The target is an LLM class flavin-dependent oxidoreductase from Corynebacterium, and the sequence used here may be just one domain of it.

Target sequence: MHTPLSLIDFCTRYPGESVGKAIERSVTFAQEAEALGFSRIWYSEHHNMTRIISSAPAVLIAHVGAKTEKIRLGAGGVMLPNHAPYVIAEQFGMLAEMYPDRIDLGAVS

The site centres on a helical face running from Lys21 to Leu36, charged towards one end and more hydrophobic towards the other. Beside it lie a strand (Ser6 to Asp9) and a loop carrying Tyr14, Pro15 and Glu17.

The binder is a nanobody, numbered sequentially along its chain and not by an antibody scheme.

Starting binder: QVQLQESGGGLVQPGGSLRLSCAASGSVSSILGTGWYRQPPGKQREWVATILMLGGTFYADSVKGRFAISRDNAKNTVYLQMNDLKPEDTAVYYCNAQGLRGDSWGQGTQVTVSS

Predicted starting complex, target first:
Amino acid sequence: MHTPLSLIDFCTRYPGESVGKAIERSVTFAQEAEALGFSRIWYSEHHNMTRIISSAPAVLIAHVGAKTEKIRLGAGGVMLPNHAPYVIAEQFGMLAEMYPDRIDLGAVS
Amino acid sequence: QVQLQESGGGLVQPGGSLRLSCAASGSVSSILGTGWYRQPPGKQREWVATILMLGGTFYADSVKGRFAISRDNAKNTVYLQMNDLKPEDTAVYYCNAQGLRGDSWGQGTQVTVSS
């Protein structure tokens, strides 16, 4: 019996963590999850999030994808209501070409 | 389910040192990362440091070079070594464990830096 493992990275930020530091930590988290055999990370908004993930989910995923090999990366639905749907579709279409078979987009509200 | 217990807080003079401990019990194998946070008097909780499951460490700019986070896997304990303490480091310090089934928080330990 084979069960893929997924993680959620809430990208929770409190005062004292810069944008760059939070992105760096997300990259390391994804690399460690991949080394431990997790199959996917969902990026989701949580309490005290700044606008980075809510305003630029494709930028974060592009950066993490460039620093990982196989793990799937996806944006959860709670991140997407703040974005024009056409823009999101275009950005994730580009991501899917950059990272074949590695990109997920969830439509959850 | 993971339970966390902080210890090691106290009263210290500026320039002094303290070592905080965060002992984990319960489903400890589900922990993916552990962080230290602090809440200064009258202010919101702020991030201090994080150690990830394979040992990646990260620090807030205000403590980098003075604080060090580490983990003892045999004891299921994460430490925060705090050196060169300043009055602005006065706060209740909390640990947080991010796990497969959600986050767990400790109840906090008071650190007071006063002359």

All structures and outcomes are computed predictions, untested by experiment. Each trial makes replacements in the template, meaning the best design so far, and is compared with it.

Trial 1 puts leucine in place of Thr50, valine in place of Phe58, asparagine in place of Gln98 and lysine in place of Leu100. The change seems to hurt badly, leaving no reliable predicted pose. In the template's CDR2, Thr50 rests on the target's Arg25, and Phe58 covers the target's Glu24, Arg25 and Thr28. In CDR3, Gln98 only grazes the target and Leu100 meets its Phe38. Valine may be too small to do the ring's job, though any of the replacements could be responsible.

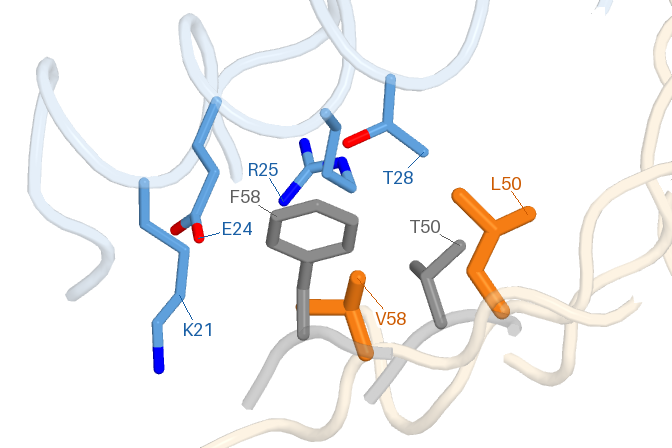
Valine in place of Phe58 and leucine in place of Thr50 near the target's Glu24, Arg25 and Thr28, with old side chains gray, new ones orange and target residues blue. Here and below, any dashes link polar atoms that lie close in one sampled model; the text goes by what most predictions agree on, which may be fewer bonds.

Trial 2 puts isoleucine in place of Leu52, methionine in place of Leu54, leucine in place of Gly55 and arginine in place of Tyr59. Predicted affinity relative to the template falls sharply, and the pose becomes uncertain. The template's Leu52 lies against the target's Thr28 and Phe29, and Leu54 against its Glu32 and Leu36. Both positions stay hydrophobic, so shape may matter, or the trouble may lie at Gly55 or Tyr59, which hardly touch the target.

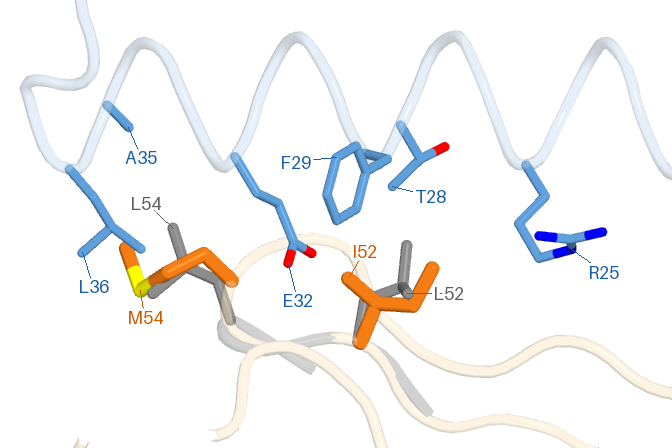
Isoleucine in place of Leu52 and methionine in place of Leu54, overlaid on the template's pose by the target's Thr28, Phe29, Glu32 and Leu36.

Trial 3 puts tryptophan in place of Met53, tyrosine in place of Leu54, histidine in place of Gly55 and methionine in place of Leu100. The binder likely ranks far below the template, with no dependable pose. Met53 normally nestles among the target's Phe29, Glu32, Ala33 and Leu36, its backbone hydrogen-bonded to Glu32. Consecutive rigid rings may not fit where that flexible chain and its neighbours do.

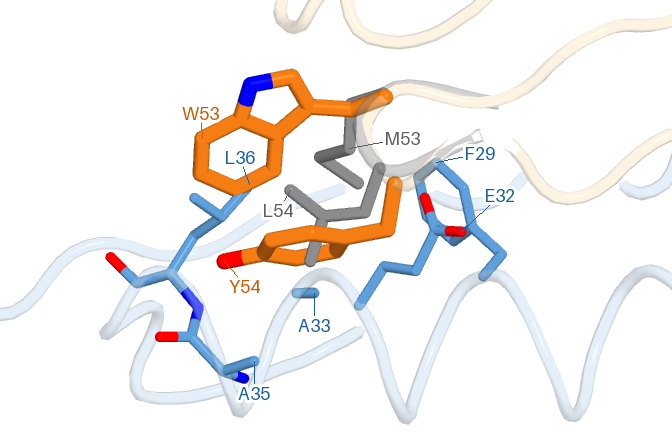
Tryptophan in place of Met53 and tyrosine in place of Leu54, overlaid on the template's pose by the target's Phe29, Glu32, Ala33 and Leu36.

Trial 4 puts tryptophan in place of Phe58 and valine in place of Leu100. The pair seems to do great harm, and no convincing complex is predicted. Tryptophan keeps an aromatic face for the target's helix but changes its outline, while valine has less reach towards the target's Phe38. Either could be the cause.

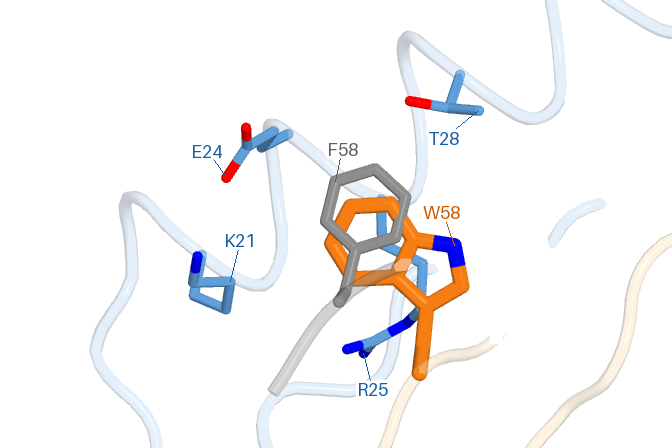
Tryptophan in place of Phe58 beside the target's Glu24, Arg25 and Thr28.

Trial 5 puts lysine in place of Thr50, alanine in place of Gly55, arginine in place of Gly56 and methionine in place of Leu100. Expected affinity drops far below the template's, with no trustworthy pose. Lysine brings positive charge to a position touching the target's Arg25, which may repel it. The loop also loses adjacent glycines, including Gly56, whose backbone hydrogen-bonds to the target's Glu32.

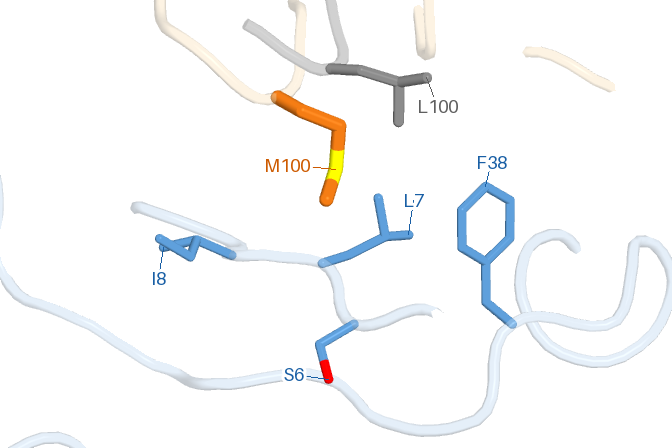
Methionine in place of Leu100, overlaid on the template's pose near the target's Leu7 and Phe38.

Trial 6 puts phenylalanine in place of Leu52 and histidine in place of Phe58. This variant probably ranks well beneath the template, and its placement is unresolved. The original side chains both meet the target's Thr28. A bulkier group at 52 could crowd the helix, while a smaller, more polar ring at 58 could cover it less well.

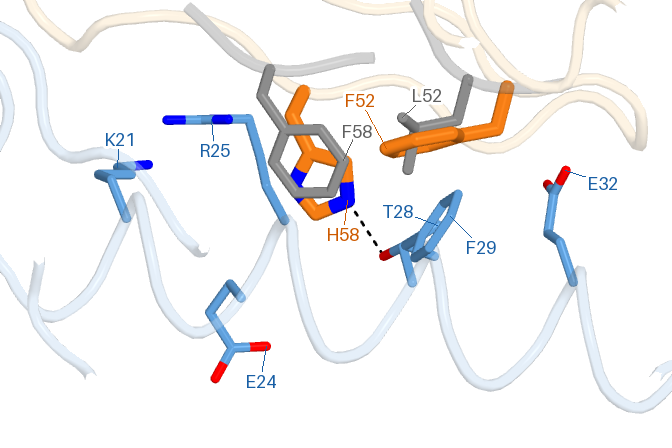
Phenylalanine in place of Leu52 and histidine in place of Phe58 along the target's Glu24, Arg25, Thr28 and Phe29.

Trial 7 puts serine in place of Gly55 and leucine in place of Phe58. The change appears very damaging, and the prediction settles on no clear pose. Leucine is hydrophobic but lacks a flat face to lay over the target's Glu24 and Arg25. Gly55 only brushes the target's Glu32, yet glycine allows backbone angles that other residues resist, so serine may also strain the loop.

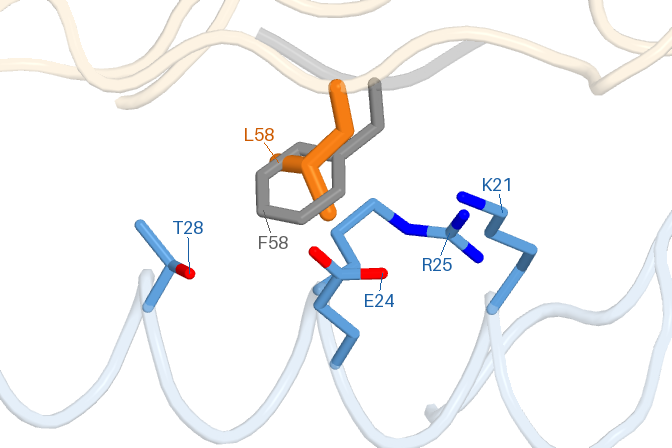
Leucine in place of Phe58 beside the target's Glu24, Arg25 and Thr28.

Trial 8 puts serine in place of Thr50, glutamine in place of Leu54, isoleucine in place of Gly55 and glycine in place of Gln98. Modelled affinity falls steeply, without a credible pose. Glutamine offers a polar group where Leu54 meets the target's Leu36, and branched isoleucine restricts the neighbouring backbone. These are plausible costs, but the trial cannot separate them from the trimming at 50 and 98.

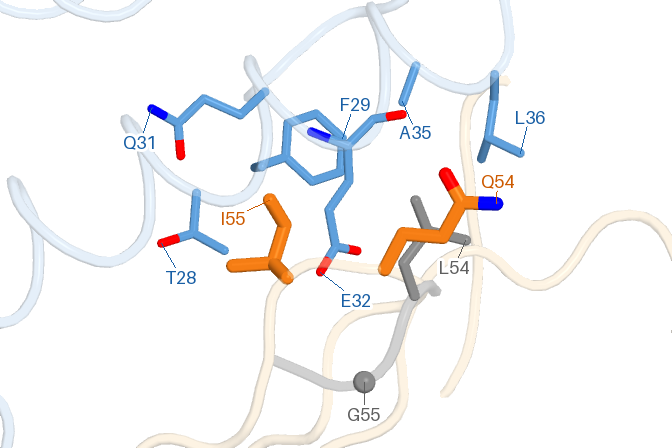
Glutamine in place of Leu54 and isoleucine in place of Gly55, overlaid on the template's pose near the target's Glu32 and Leu36.

Trial 9 puts histidine in place of Leu52 and glutamate in place of Leu54. The binder likely ranks far behind the template, and its pose is in doubt. The leucines that meet the target's Phe29 and Leu36 both give way to polar residues, and the new glutamate may also be repelled by the target's Glu32.

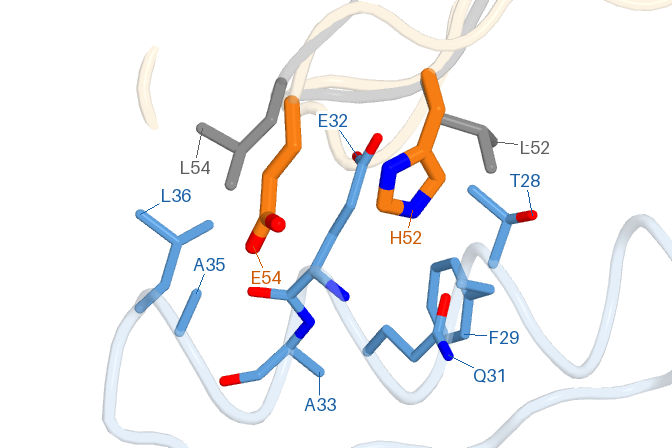
Histidine in place of Leu52 and glutamate in place of Leu54, overlaid on the template's pose by the target's Phe29, Glu32 and Leu36.

Trial 10 puts arginine in place of Gly56 and methionine in place of Tyr59. The change seems to help, and this variant becomes the template. Position 56 trades its backbone hydrogen bond to the target's Glu32 for packing against the target's Thr28. Met59 makes a backbone hydrogen bond to the target's Lys21, which tyrosine only skimmed, and the binder's Asp61 gains a salt bridge to that lysine. Better anchoring at this end of the helix may explain the gain. The same arginine appeared in trial 5, so it does not by itself rule out a good prediction.

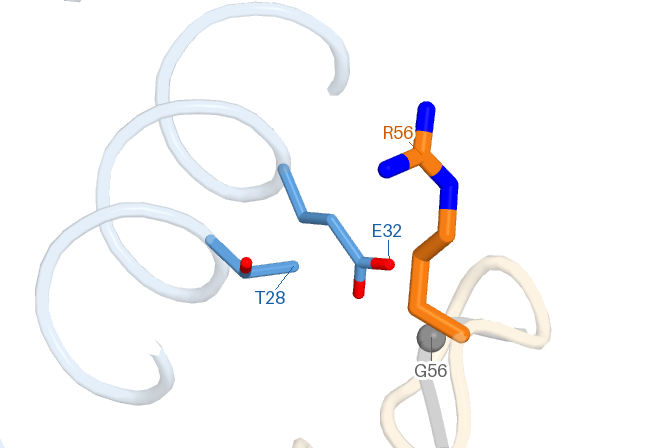
Arginine in place of Gly56 near the target's Thr28 and Glu32.

Trial 11 puts lysine in place of Leu54 and glutamate in place of Phe58. Predicted affinity plunges relative to the new template, and no firm pose emerges. The charges look complementary, with lysine near the target's Glu32 and glutamate near its Arg25. However, exposed charge pairs compete with water and may not repay the hydrophobic packing given up.

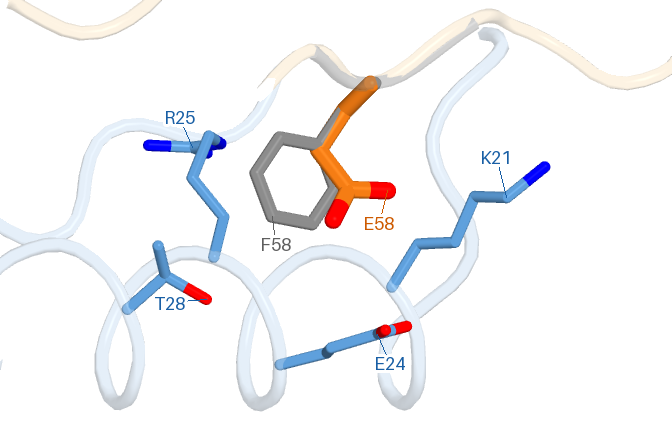
Glutamate in place of Phe58, overlaid on the template's pose by the target's Lys21, Glu24, Arg25 and Thr28.

Trial 12 puts valine in place of Leu32 and aspartate in place of Thr50. The variant is expected to rank far below the template, with no reliable placement. In CDR1, Leu32 reaches the target's Leu7 and Phe29, and valine may fall short. Aspartate could pair with the target's Arg25, but partly burying a charge can be costly.

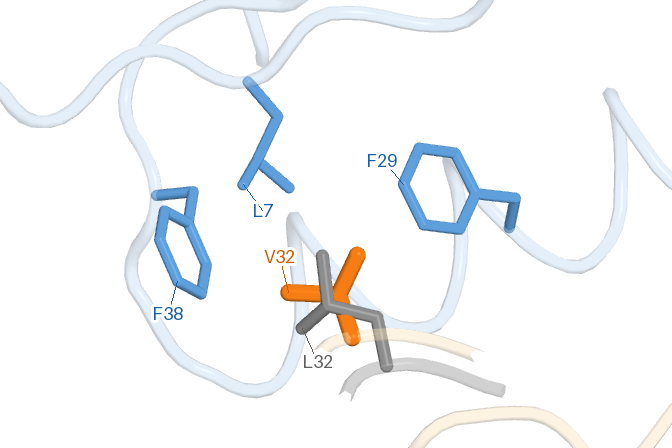
Valine in place of the binder's Leu32 near the target's Leu7, Phe29 and Phe38.

Trial 13 puts serine in place of Arg56 and glutamine in place of Leu100. The pair appears to help, and both are carried forward. Ser56 gives up the packing on the target's Thr28, but restores the backbone hydrogen bond to the target's Glu32 and adds another through its hydroxyl. Gln100 leaves the target's Phe38 and lightly touches the strand from Ser6 to Ile8. In the framework, Trp47 gains the target's Tyr14 while losing its backbone bond to Pro15 and its contact with Lys21, and the binder's Glu46 also leaves Pro15. The bonding to Glu32 is a plausible source of the gain, though serine is not tested alone.

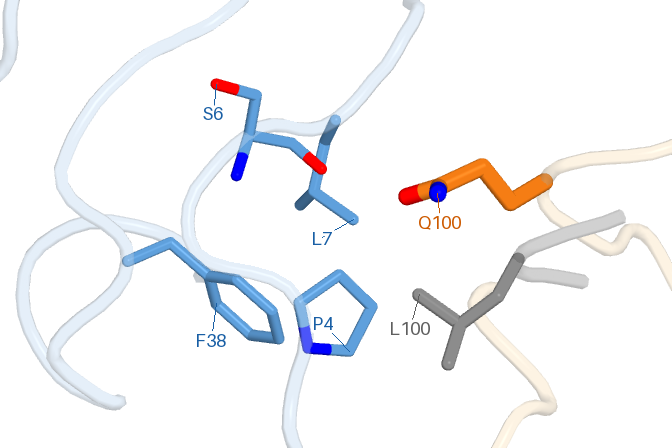
Glutamine in place of Leu100 near the target's Ser6, Leu7 and Phe38.

Trial 14 puts lysine in place of Gly33, tyrosine in place of Met59, glutamate in place of Gln98 and arginine in place of Gly99. Computed affinity rises, making this the template. None of the outgoing residues has a steady target contact by this stage. Lys33 now lies against the target's Phe29, presumably through its hydrocarbon stem, despite the like charge of the target's Arg25 nearby. Glu98 hydrogen-bonds to the target's Tyr14, the restored Tyr59 makes a backbone bond to its Lys21, and Arg99 finds no lasting partner. The binder's Trp47 also regains Lys21, and Leu52 extends to the target's Glu32. The benefit may be shared among these additions.

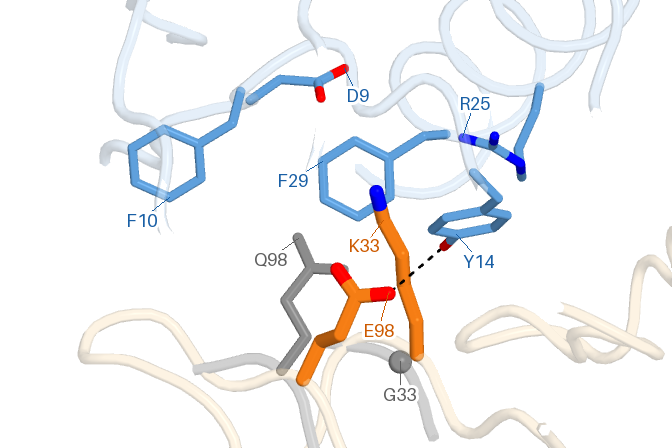
Lysine in place of Gly33 and glutamate in place of Gln98 near the target's Tyr14, Arg25 and Phe29.

Trial 15 puts phenylalanine in place of Leu52 and aspartate in place of Ser56. The binder likely ranks far under the template, and no secure pose is found. Leu52 now fits among the target's Arg25, Thr28, Phe29 and Glu32, where a ring may be the wrong shape. Aspartate swaps a hydrogen-bond donor for a negative charge facing that same Glu32.

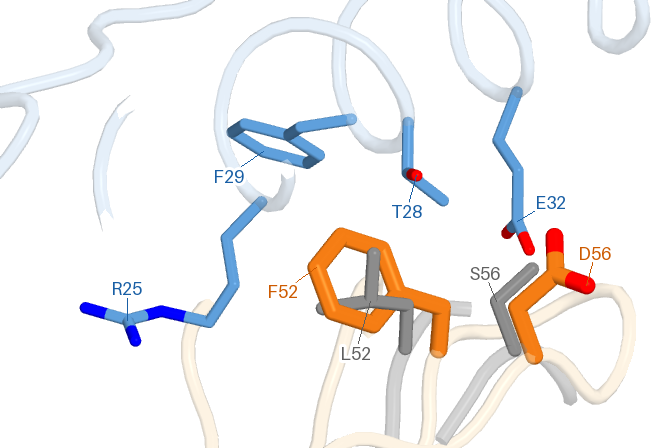
Phenylalanine in place of Leu52 and aspartate in place of Ser56 by the target's Thr28, Phe29 and Glu32.

Trial 16 puts isoleucine in place of Met53 and glycine in place of Phe58. The change seems to hurt severely, leaving the predicted pose undefined. Glycine removes the ring covering the target's Glu24, Arg25 and Thr28, and branched isoleucine may not follow methionine's path towards the target's Ala33 and Leu36.

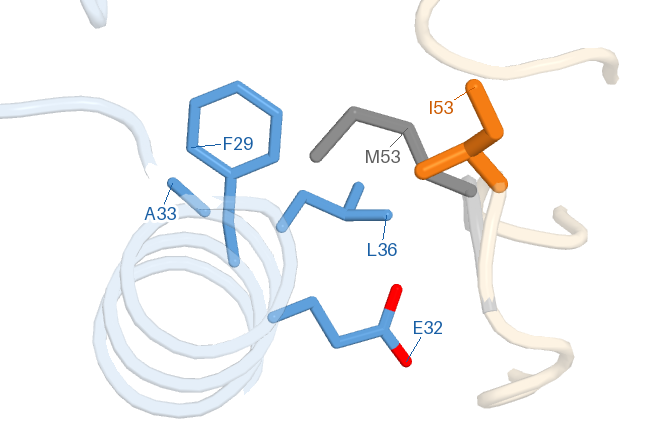
Isoleucine in place of Met53, overlaid on the template's pose by the target's Phe29, Glu32, Ala33 and Leu36.

Trial 17 puts glutamate in place of Leu32, tyrosine in place of Leu52, serine in place of Gly55 and arginine in place of Ser56. Predicted affinity falls a long way, with no believable pose. Glutamate is a poor chemical match for the target's Leu7 and Phe29, and tyrosine may crowd the helix. Arginine removes the hydroxyl bonded to the target's Glu32, although it was tolerated in trial 10.

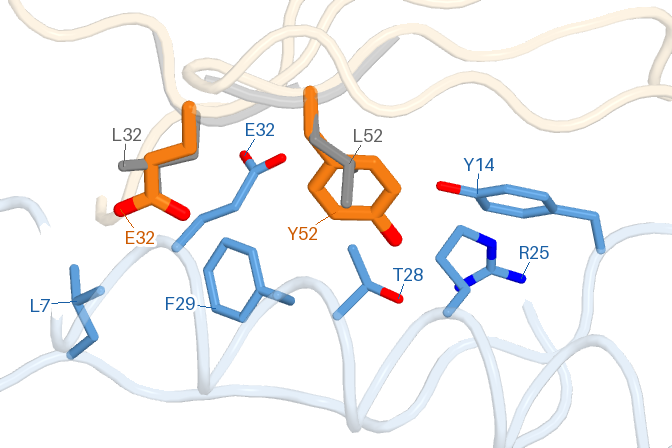
Glutamate in place of the binder's Leu32 and tyrosine in place of Leu52, overlaid on the template's pose near the target's Leu7, Thr28 and Phe29.

The best design overall comes from trial 14. It is predicted to bind far better than the start, with a confidently modelled interface, and differs from it by Lys33, Ser56, Glu98, Arg99 and Gln100.

Final binder: QVQLQESGGGLVQPGGSLRLSCAASGSVSSILKTGWYRQPPGKQREWVATILMLGSTFYADSVKGRFAISRDNAKNTVYLQMNDLKPEDTAVYYCNAERQRGDSWGQGTQVTVSS

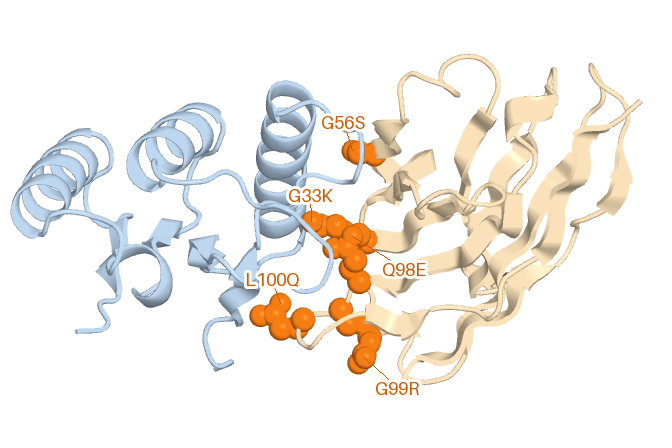
The final complex, with the target pale blue, the binder pale orange and side chains that differ from the start as orange spheres.

The predictions favor a binder whose CDR2 lies closely along the target's helix. Aliphatic side chains at Leu32, Leu52, Met53 and Leu54 cover the hydrophobic surface formed by the target's Leu7, Phe29, Ala33 and Leu36, while the flat ring of Phe58 covers its Glu24, Arg25 and Thr28. The target's Glu32 takes hydrogen bonds from the backbone at binder positions 53, 54 and 56, and from a small donor side chain, Ser56.

Around this core, the favored design holds the target's Lys21 with Asp61 and the backbone of Tyr59, and meets the Tyr14 loop with aromatic Trp47, small Thr50 and the hydrogen-bond acceptor Glu98. The long chain of Lys33 adds packing on the target's Phe29, and Gln100 rests on its Leu7.

The predictions argue against charges or new rings at the aliphatic positions, acids facing the target's Glu32, and giving up Phe58 or the flexible Gly55. Every variant altering binder position 32, 50, 52, 53, 54, 55 or 58 fares far worse, though always alongside other replacements, so none is shown to be essential alone. The predicted gains come from keeping that core intact and adding contacts around its edge.